# Reading a nanobody interface on adenylyl-sulfate kinase

Target, adenylyl-sulfate kinase from Planctomycetia: MLIAMAGLPGSGKSTLASRLAEALGGVVLSKDVVRAALFAPSVLDYSAAQDEIAMSAVYRAADYILRADPGRAVFLDGRTFSKPGQLDAPIALAASLNQPLQVIECACSDTLACARLEADHRAGTHPAGNRTPEMYAGVRAAAVPLTVPRLTLDTGALSLEDCVSRALAYLSRH

Starting nanobody (VHH): QVQLVESGGGLVQPGRSLRLSCAASGYTGTFSYMAWYRQAPGKQRELVASISVNGFTYYADSVKGRFTISRDNGKNTVYLQMNSLKPEDTAVYYCNVGVGAYWGQGTQVTVSS

Backbone model:
Amino acid sequence: MLIAMAGLPGSGKSTLASRLAEALGGVVLSKDVVRAALFAPSVLDYSAAQDEIAMSAVYRAADYILRADPGRAVFLDGRTFSKPGQLDAPIALAASLNQPLQVIECACSDTLACARLEADHRAGTHPAGNRTPEMYAGVRAAAVPLTVPRLTLDTGALSLEDCVSRALAYLSRH
Amino acid sequence: QVQLVESGGGLVQPGRSLRLSCAASGYTGTFSYMAWYRQAPGKQRELVASISVNGFTYYADSVKGRFTISRDNGKNTVYLQMNSLKPEDTAVYYCNVGVGAYWGQGTQVTVSS
Repeated sequence: MLIAMAGLPGSGKSTLASRLAEALGGVVLSKDVVRAALFAPSVLDYSAAQDEIAMSAVYRAADYILRADPGRAVFLDGRTFSKPGQLDAPIALAASLNQPLQVIECACSDTLACARLEADHRAGTHPAGNRTPEMYAGVRAAAVPLTVPRLTLDTGALSLEDCVSRALAYLSRH
Repeated sequence: QVQLVESGGGLVQPGRSLRLSCAASGYTGTFSYMAWYRQAPGKQRELVASISVNGFTYYADSVKGRFTISRDNGKNTVYLQMNSLKPEDTAVYYCNVGVGAYWGQGTQVTVSS
């Protein structure tokens, strides 16, 4: 099963993805982790080109994993899927594997998202060093609503345990 | 070709116990995810319990504290211990191994007062 984790920066999608992967014995393929591993600090620029290289590696790894083990849960994390056409590659990949594609969208208020980004920046806990309120404002301004079938979770209103429980129920219906 | 064989269903009185088993064959290795679902007459199929290869468990609220899921990785077998059975637990119980991948044919559980 291929699961795309959608949502703006600071929406809690990475935390939810990690908990769901534990619950399902699955794996999380993180763009931000892959980008940090491929591009040493002296060449890391967070460009669209580096994003596409990292996502290409993520999709190739997902293809390999799901061909070897069709029953694996594979979470795609680190892309917001908030721009037109960003889901085209995951849709095509899932179709080529004869696998379901599931979409889980994490949402919260702009205030809460910015607060989470500032807390992560102070703690140094995120692999991407450019996650700032200014970056959030740019991504938010460019974002368009998803139009695909999905589960939407309000991570400001729901506890993490409630989010996990609802996501597991949703994924079980495939 | 993966095949799932469920057993342990039956007719029982309220307050009694049953243990369901599901053995998977035709797969080399250990499944990352094993689960039990149920479908009552006129209702949609629902997740009852799941267990990951790492022993992480999930339970539906309606069965928490009464049902226990377990697995034997050496036998590729998943179990559901169902204690304090209620008439509301009456359903066909389905084994699932791999996330959405392989399904058993189901075993009937009937709790009659």

The site brought together the target's M1, a helix end and loop at A21–G25, a loop and strand at D69–A73, and the C-terminal helix and tail at S165–H174. None of these nanobodies was made or assayed, so all structures and effects on binding are predictions. Numbering runs sequentially along each chain, without an antibody scheme.

At the start, the binder's CDR1 set S32 against target G25 and R72, and Y33 against L24. In CDR2, S52 hydrogen-bonded to the target's E22 backbone, F56 covered E22 and A23, and Y58 lay on S165 and L168. V99 in CDR3 met target M1, L24 and A73 and made a backbone-to-backbone hydrogen bond with G71, while framework Y37 touched S172. Every swap below was made in the binder, on the current lead.

## CDR2 and CDR1 around target E22–G25

Step 1, F56→I, scored far below the starting design. The CDR2 phenylalanine had rested on target E22 and A23, and with isoleucine no reliable complex was predicted. Both side chains are hydrophobic, so the change from a flat ring to a branched chain may have mattered, though the contacts could not show how.

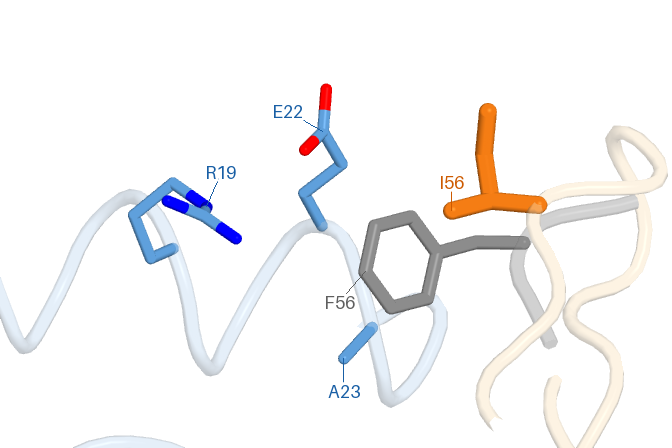
F56→I beside target R19, E22 and A23, with the old side chain gray, the new one orange and target residues blue. Each close-up shows one of several predicted models, with close polar atoms joined by dashes; some don't hold up in repeat predictions, and the text doesn't count them.

Step 2, T30→S, scored level with the current lead. Neither residue kept a consistent contact with the target, so removing a methyl group from this part of CDR1 apparently cost nothing. The swap was not kept.

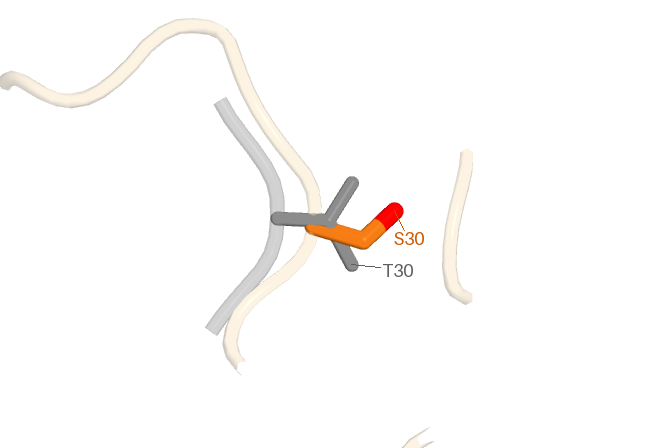
T30→S, with no target residue near enough to draw.

Step 3 combined Y27→F, S32→A and F56→W, and scored far below the current lead. Binder Y27 had grazed target D69, S32 had met G25 and R72, and F56 had covered E22 and A23. The variant, with two hydroxyls gone and a larger ring, had no dependable placement. No single swap could be blamed.

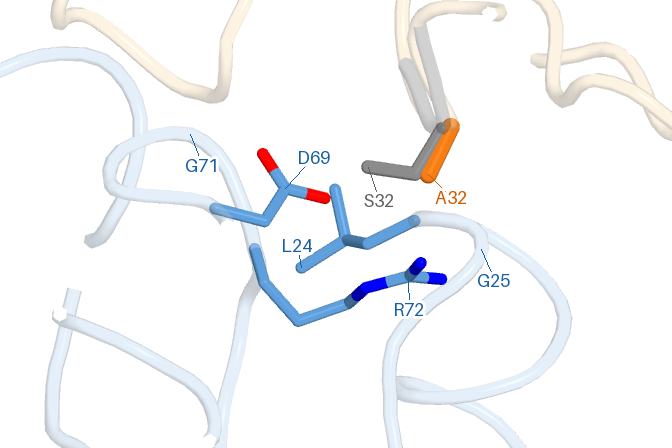
S32→A, laid onto the earlier pose, with target L24, G25, D69, G71 and R72.

## Position 58 and the loops facing target D69–R72

Step 4, with Y58→E, G100→Y and Y102→M, also scored far below the current lead. Binder Y58 had lain along target S165 and L168, while in CDR3 G100 had no lasting contact and Y102 only brushed P70. The binding mode became uncertain. A carboxylate is a poor partner for leucine, but either CDR3 swap could also have been responsible.

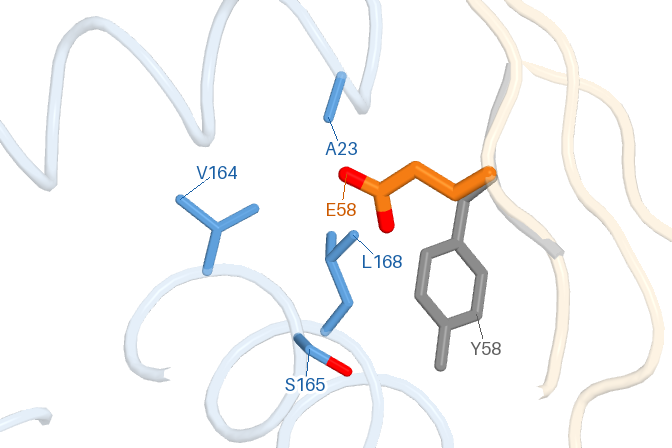
Y58→E, laid onto the earlier pose, with target A23, V164, S165 and L168.

Step 5 made S32→P, Y58→F and A101→V, and scored above the current lead. P32 kept the serine's contacts with target G25 and R72, and F58 stayed on S165 and L168. In CDR3, where alanine had only skimmed target P70 and G71, V101 settled against G71. Binder Y27 also gained a hydrogen bond to D69. Proline may have stiffened CDR1 and valine may have filled space, but the credit belonged to the set. All three were carried forward.

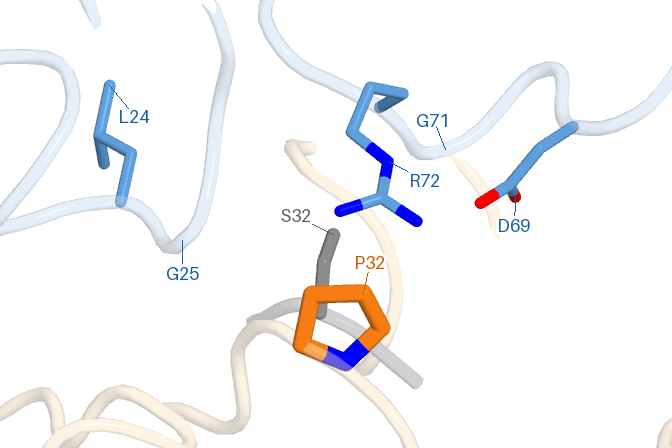
S32→P with target L24, G25, D69, G71 and R72.

In step 6, Y27→N scored below the current lead. The tyrosine's hydrogen bond to target D69 disappeared, and asparagine found no stable contact in its place. Asparagine can donate hydrogen bonds too, but was probably too short to reach the aspartate.

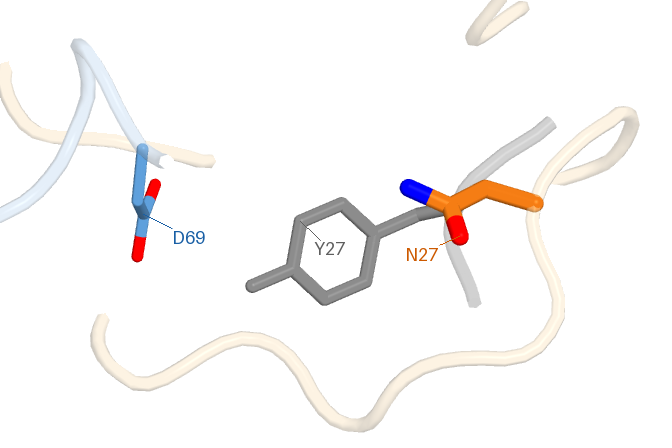
Y27→N with target D69.

## The surface from target A23 to G25

Step 7, F56→V, scored above the current lead and replaced it. Valine touched the same target residues as the ring had, E22 and A23, suggesting that a compact hydrophobic group was enough here. The contacts did not explain why valine succeeded where the similar isoleucine had failed. The extra carbon may have mattered, or the three swaps adopted in between.

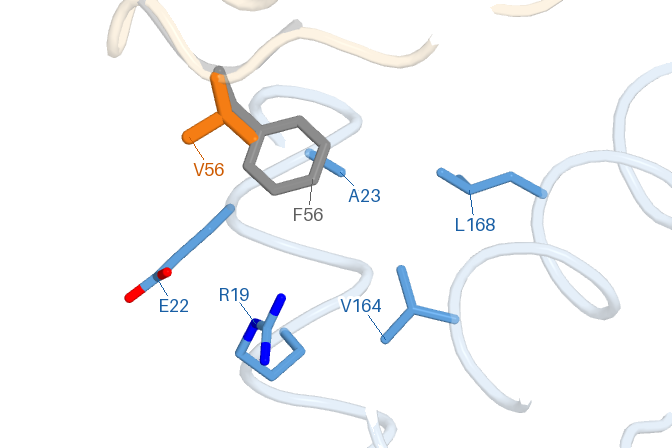
F56→V with target R19, E22, A23, V164 and L168.

With P32→E, step 8 scored far below the current lead. Proline had nestled against target G25 and R72, whereas the glutamate variant could not be placed with confidence. A salt bridge to R72 might have seemed plausible, but a long, charged side chain may have been hard to accommodate where the small serine and proline had fitted.

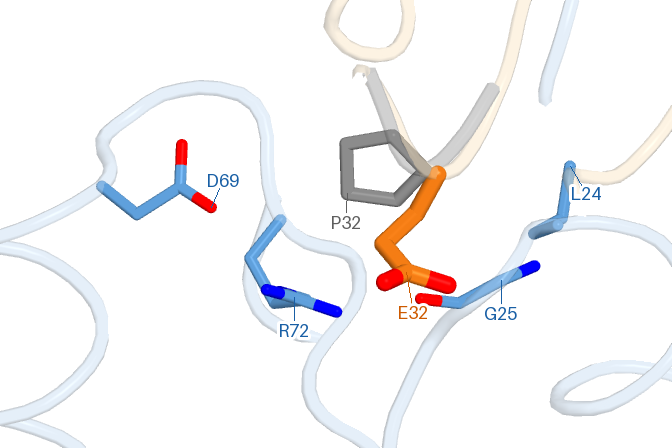
P32→E, laid onto the earlier pose, with target L24, G25, D69 and R72.

Step 9 brought together Y33→I, F58→L and V99→L, and scored far below the current lead. Binder Y33 had covered target L24, F58 had met S165 and L168, and V99 had touched M1 while bonding to the G71 backbone. No convincing complex remained. All three replacements were hydrophobic, so shape probably mattered as well, although the swaps could not be judged separately.

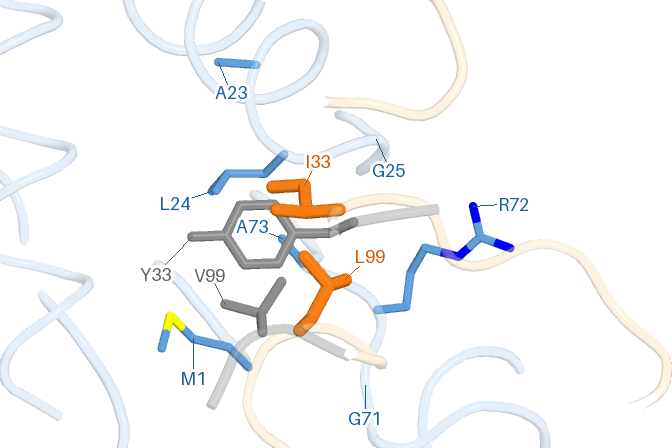
V99→L and Y33→I, laid onto the earlier pose, with target M1, A23, L24, G25, G71, R72 and A73.

## The target's two helices

Step 10, G100→R, scored above the current lead and was adopted. Glycine had offered no regular contact, but arginine reached the end of the target's C-terminal helix, lying against S172 and R173 and hydrogen-bonding to the S172 backbone. Helix ends expose carbonyl oxygens, which likely suited this long donor despite the positive R173 nearby. Elsewhere, binder N54 gained a hydrogen bond to the E22 backbone and V101 added contact with P70, while Y37 lost its packing against S172.

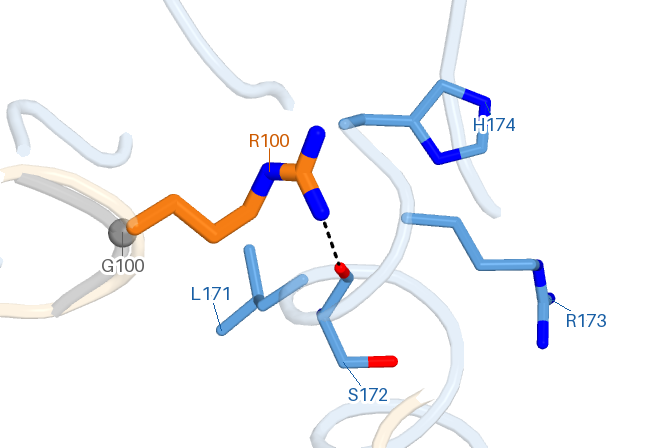
G100→R with target L171, S172, R173 and H174.

Step 11, S52→Y, scored far below the current lead. The CDR2 serine had hydrogen-bonded to the target's E22 backbone while tucked against A23 and L24. With tyrosine, the prediction gave no trustworthy arrangement. Its hydroxyl sits much farther from the main chain, and the ring probably had no room.

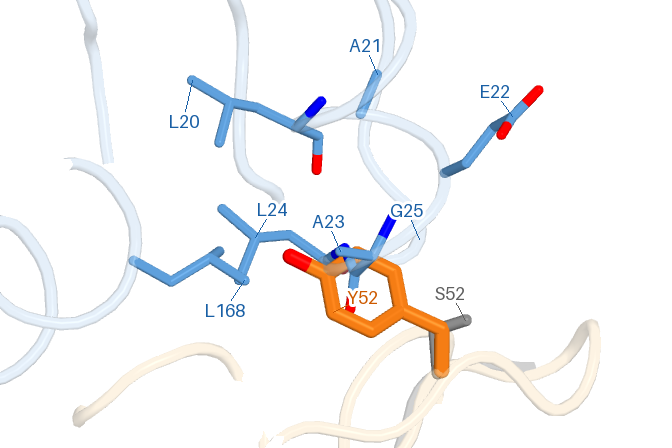
S52→Y, laid onto the earlier pose, with target L20, A21, E22, A23, L24, G25 and L168.

Step 12 restored the original residue with F58→Y and scored about the same as the current lead, which stayed in place. Tyrosine kept target S165 and L168 but not A169, and binder Y37 regained its packing against S172. Either ring seemed to serve, suggesting that removing this hydroxyl had contributed little in step 5.

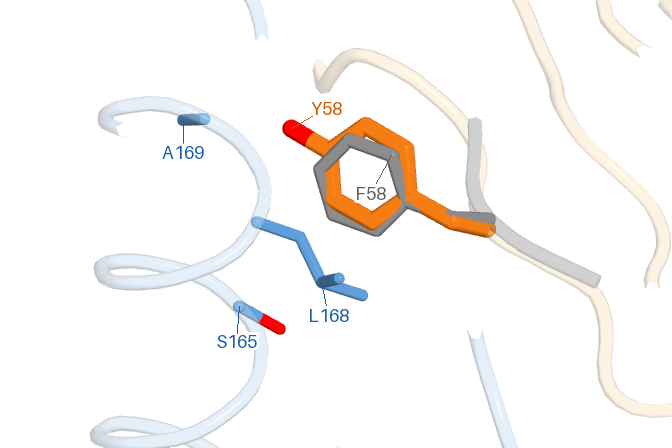
F58→Y with target S165, L168 and A169.

## The contacts around target G71 and R72

In step 13, P32→N scored on a par with the current lead and was not kept. Asparagine held the same contacts with target G25 and R72. Binder R100 added packing and a hydrogen bond to the backbone of H174, while Y37 traded its hydrogen bond to the S172 backbone for packing. Proline's rigidity thus appeared dispensable, and serine, proline and asparagine were all compact and uncharged.

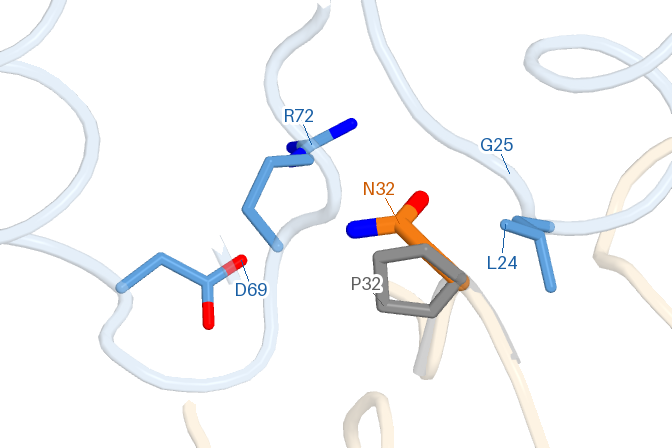
P32→N with target L24, G25, D69 and R72.

Step 14, V99→I, likewise scored level, leaving valine in the current lead. Isoleucine retained target M1 and L24 and the backbone hydrogen bond with G71, and added A73. This hydrophobic patch apparently had room for another carbon, but the added contact brought no predicted benefit.

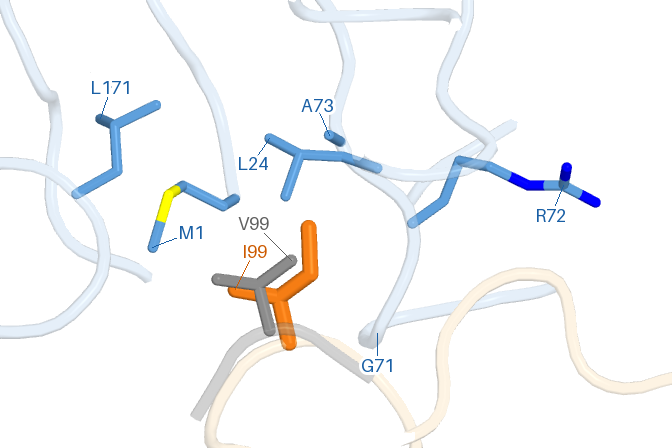
V99→I with target M1, L24, G71, R72, A73 and L171.

## Across the CDRs, from target E22 to S172

Step 15 joined Y27→H, S52→K and R100→K, and scored far below the current lead. The original side chains had hydrogen-bonded to target D69, the E22 backbone and the S172 backbone, respectively. The variant had no well-defined position on the target. Crowding by lysine at 52 would agree with the tyrosine result, but three polar contacts had been disturbed at once.

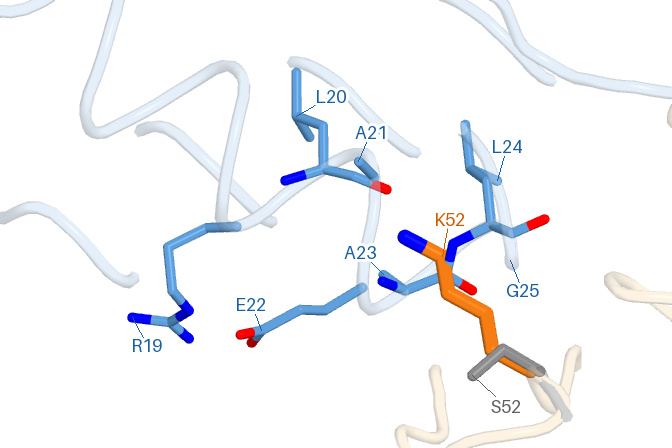
S52→K, laid onto the earlier pose, with target R19, L20, A21, E22, A23, L24 and G25.

Step 16, V56→A, scored below the current lead. Alanine still touched target E22 but no longer reached A23. Binder S52 lost L24, and N54 and Y37 lost their hydrogen bonds to the target backbone, although Y37 now leaned on S172 and R100 on H174. A lone methyl was probably too little to seat CDR2 well.

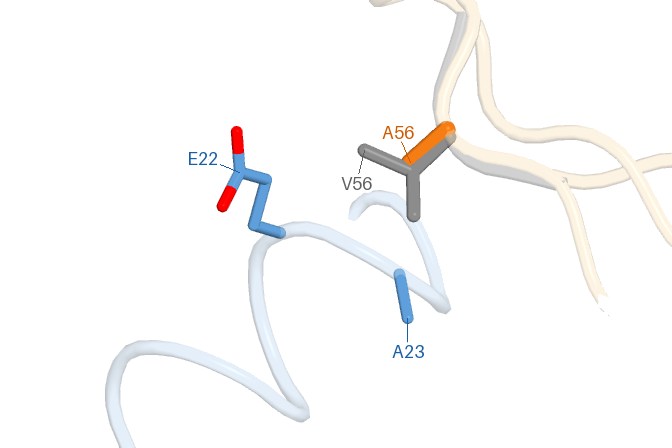
V56→A with target E22 and A23.

For G98→R, in step 17, the design scored far below the current lead. The CDR3 glycine had made only glancing contact with target G71, yet arginine left the complex unresolved. It may have crowded the target loop, or disturbed a backbone shape needed for the neighbouring V99 hydrogen bond.

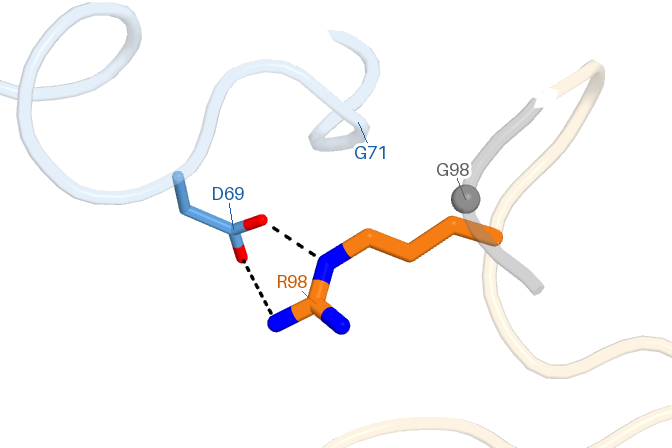
G98→R with target D69 and G71.

Step 18, N54→S, scored much like the current lead and was not adopted. Serine gave up the hydrogen bond to the target's E22 backbone and only grazed that residue. Binder S52 lost contact with L24, while Y37 gained packing against S172. The N54 bond therefore seemed to contribute little.

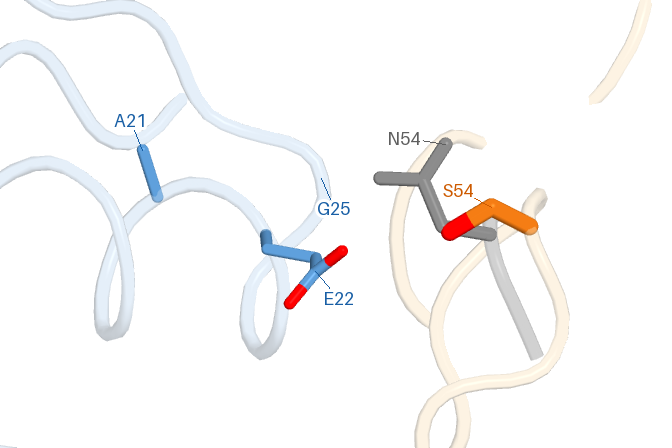
N54→S with target A21, E22 and G25.

## The whole interface

The best design came from step 10 and carried S32→P, F56→V, Y58→F, G100→R and A101→V. It scored far above the start, with a confidently predicted interface.

Final nanobody: QVQLVESGGGLVQPGRSLRLSCAASGYTGTFPYMAWYRQAPGKQRELVASISVNGVTFYADSVKGRFTISRDNGKNTVYLQMNSLKPEDTAVYYCNVGVRVYWGQGTQVTVSS

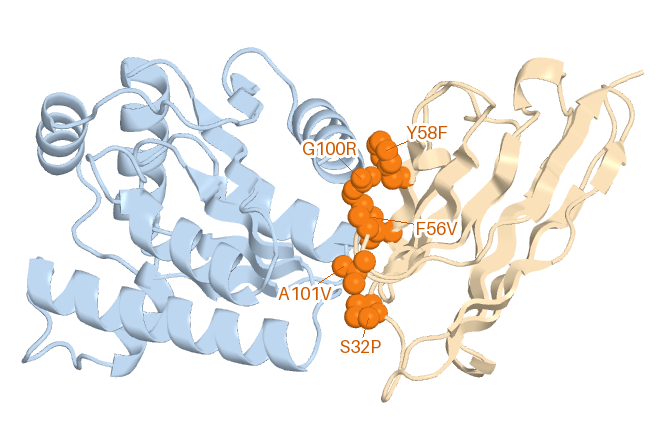
The whole final complex, with the target pale blue, the binder pale orange and side chains that differ from the start as orange spheres.

The predictions favored hydrophobic side chains fitted to each patch. Binder V99 or I99 covered target M1 and L24, with Y33 also on L24, and either F58 or Y58 suited S165 and L168. Against E22 and A23, valine at 56 did better than phenylalanine or alanine. V101 met P70 and G71, though its benefit was never isolated, and framework Y37 and L47 met S172.

Among polar contacts, the predictions favored long reach at two positions: Y27 to target D69, and R100 to the S172 backbone. Close to the target they favored small residues: S52 at the E22 backbone, glycine at 98 beside G71, and a compact, uncharged residue at 32 against G25 and R72. Positions 30 and 54 tolerated serine.

The predictions argued against bulk at 52 or 98, glutamate at 32, and the shorter asparagine at 27. Position 56 called for particular care, since alanine seemed too small and isoleucine fared poorly in the starting design.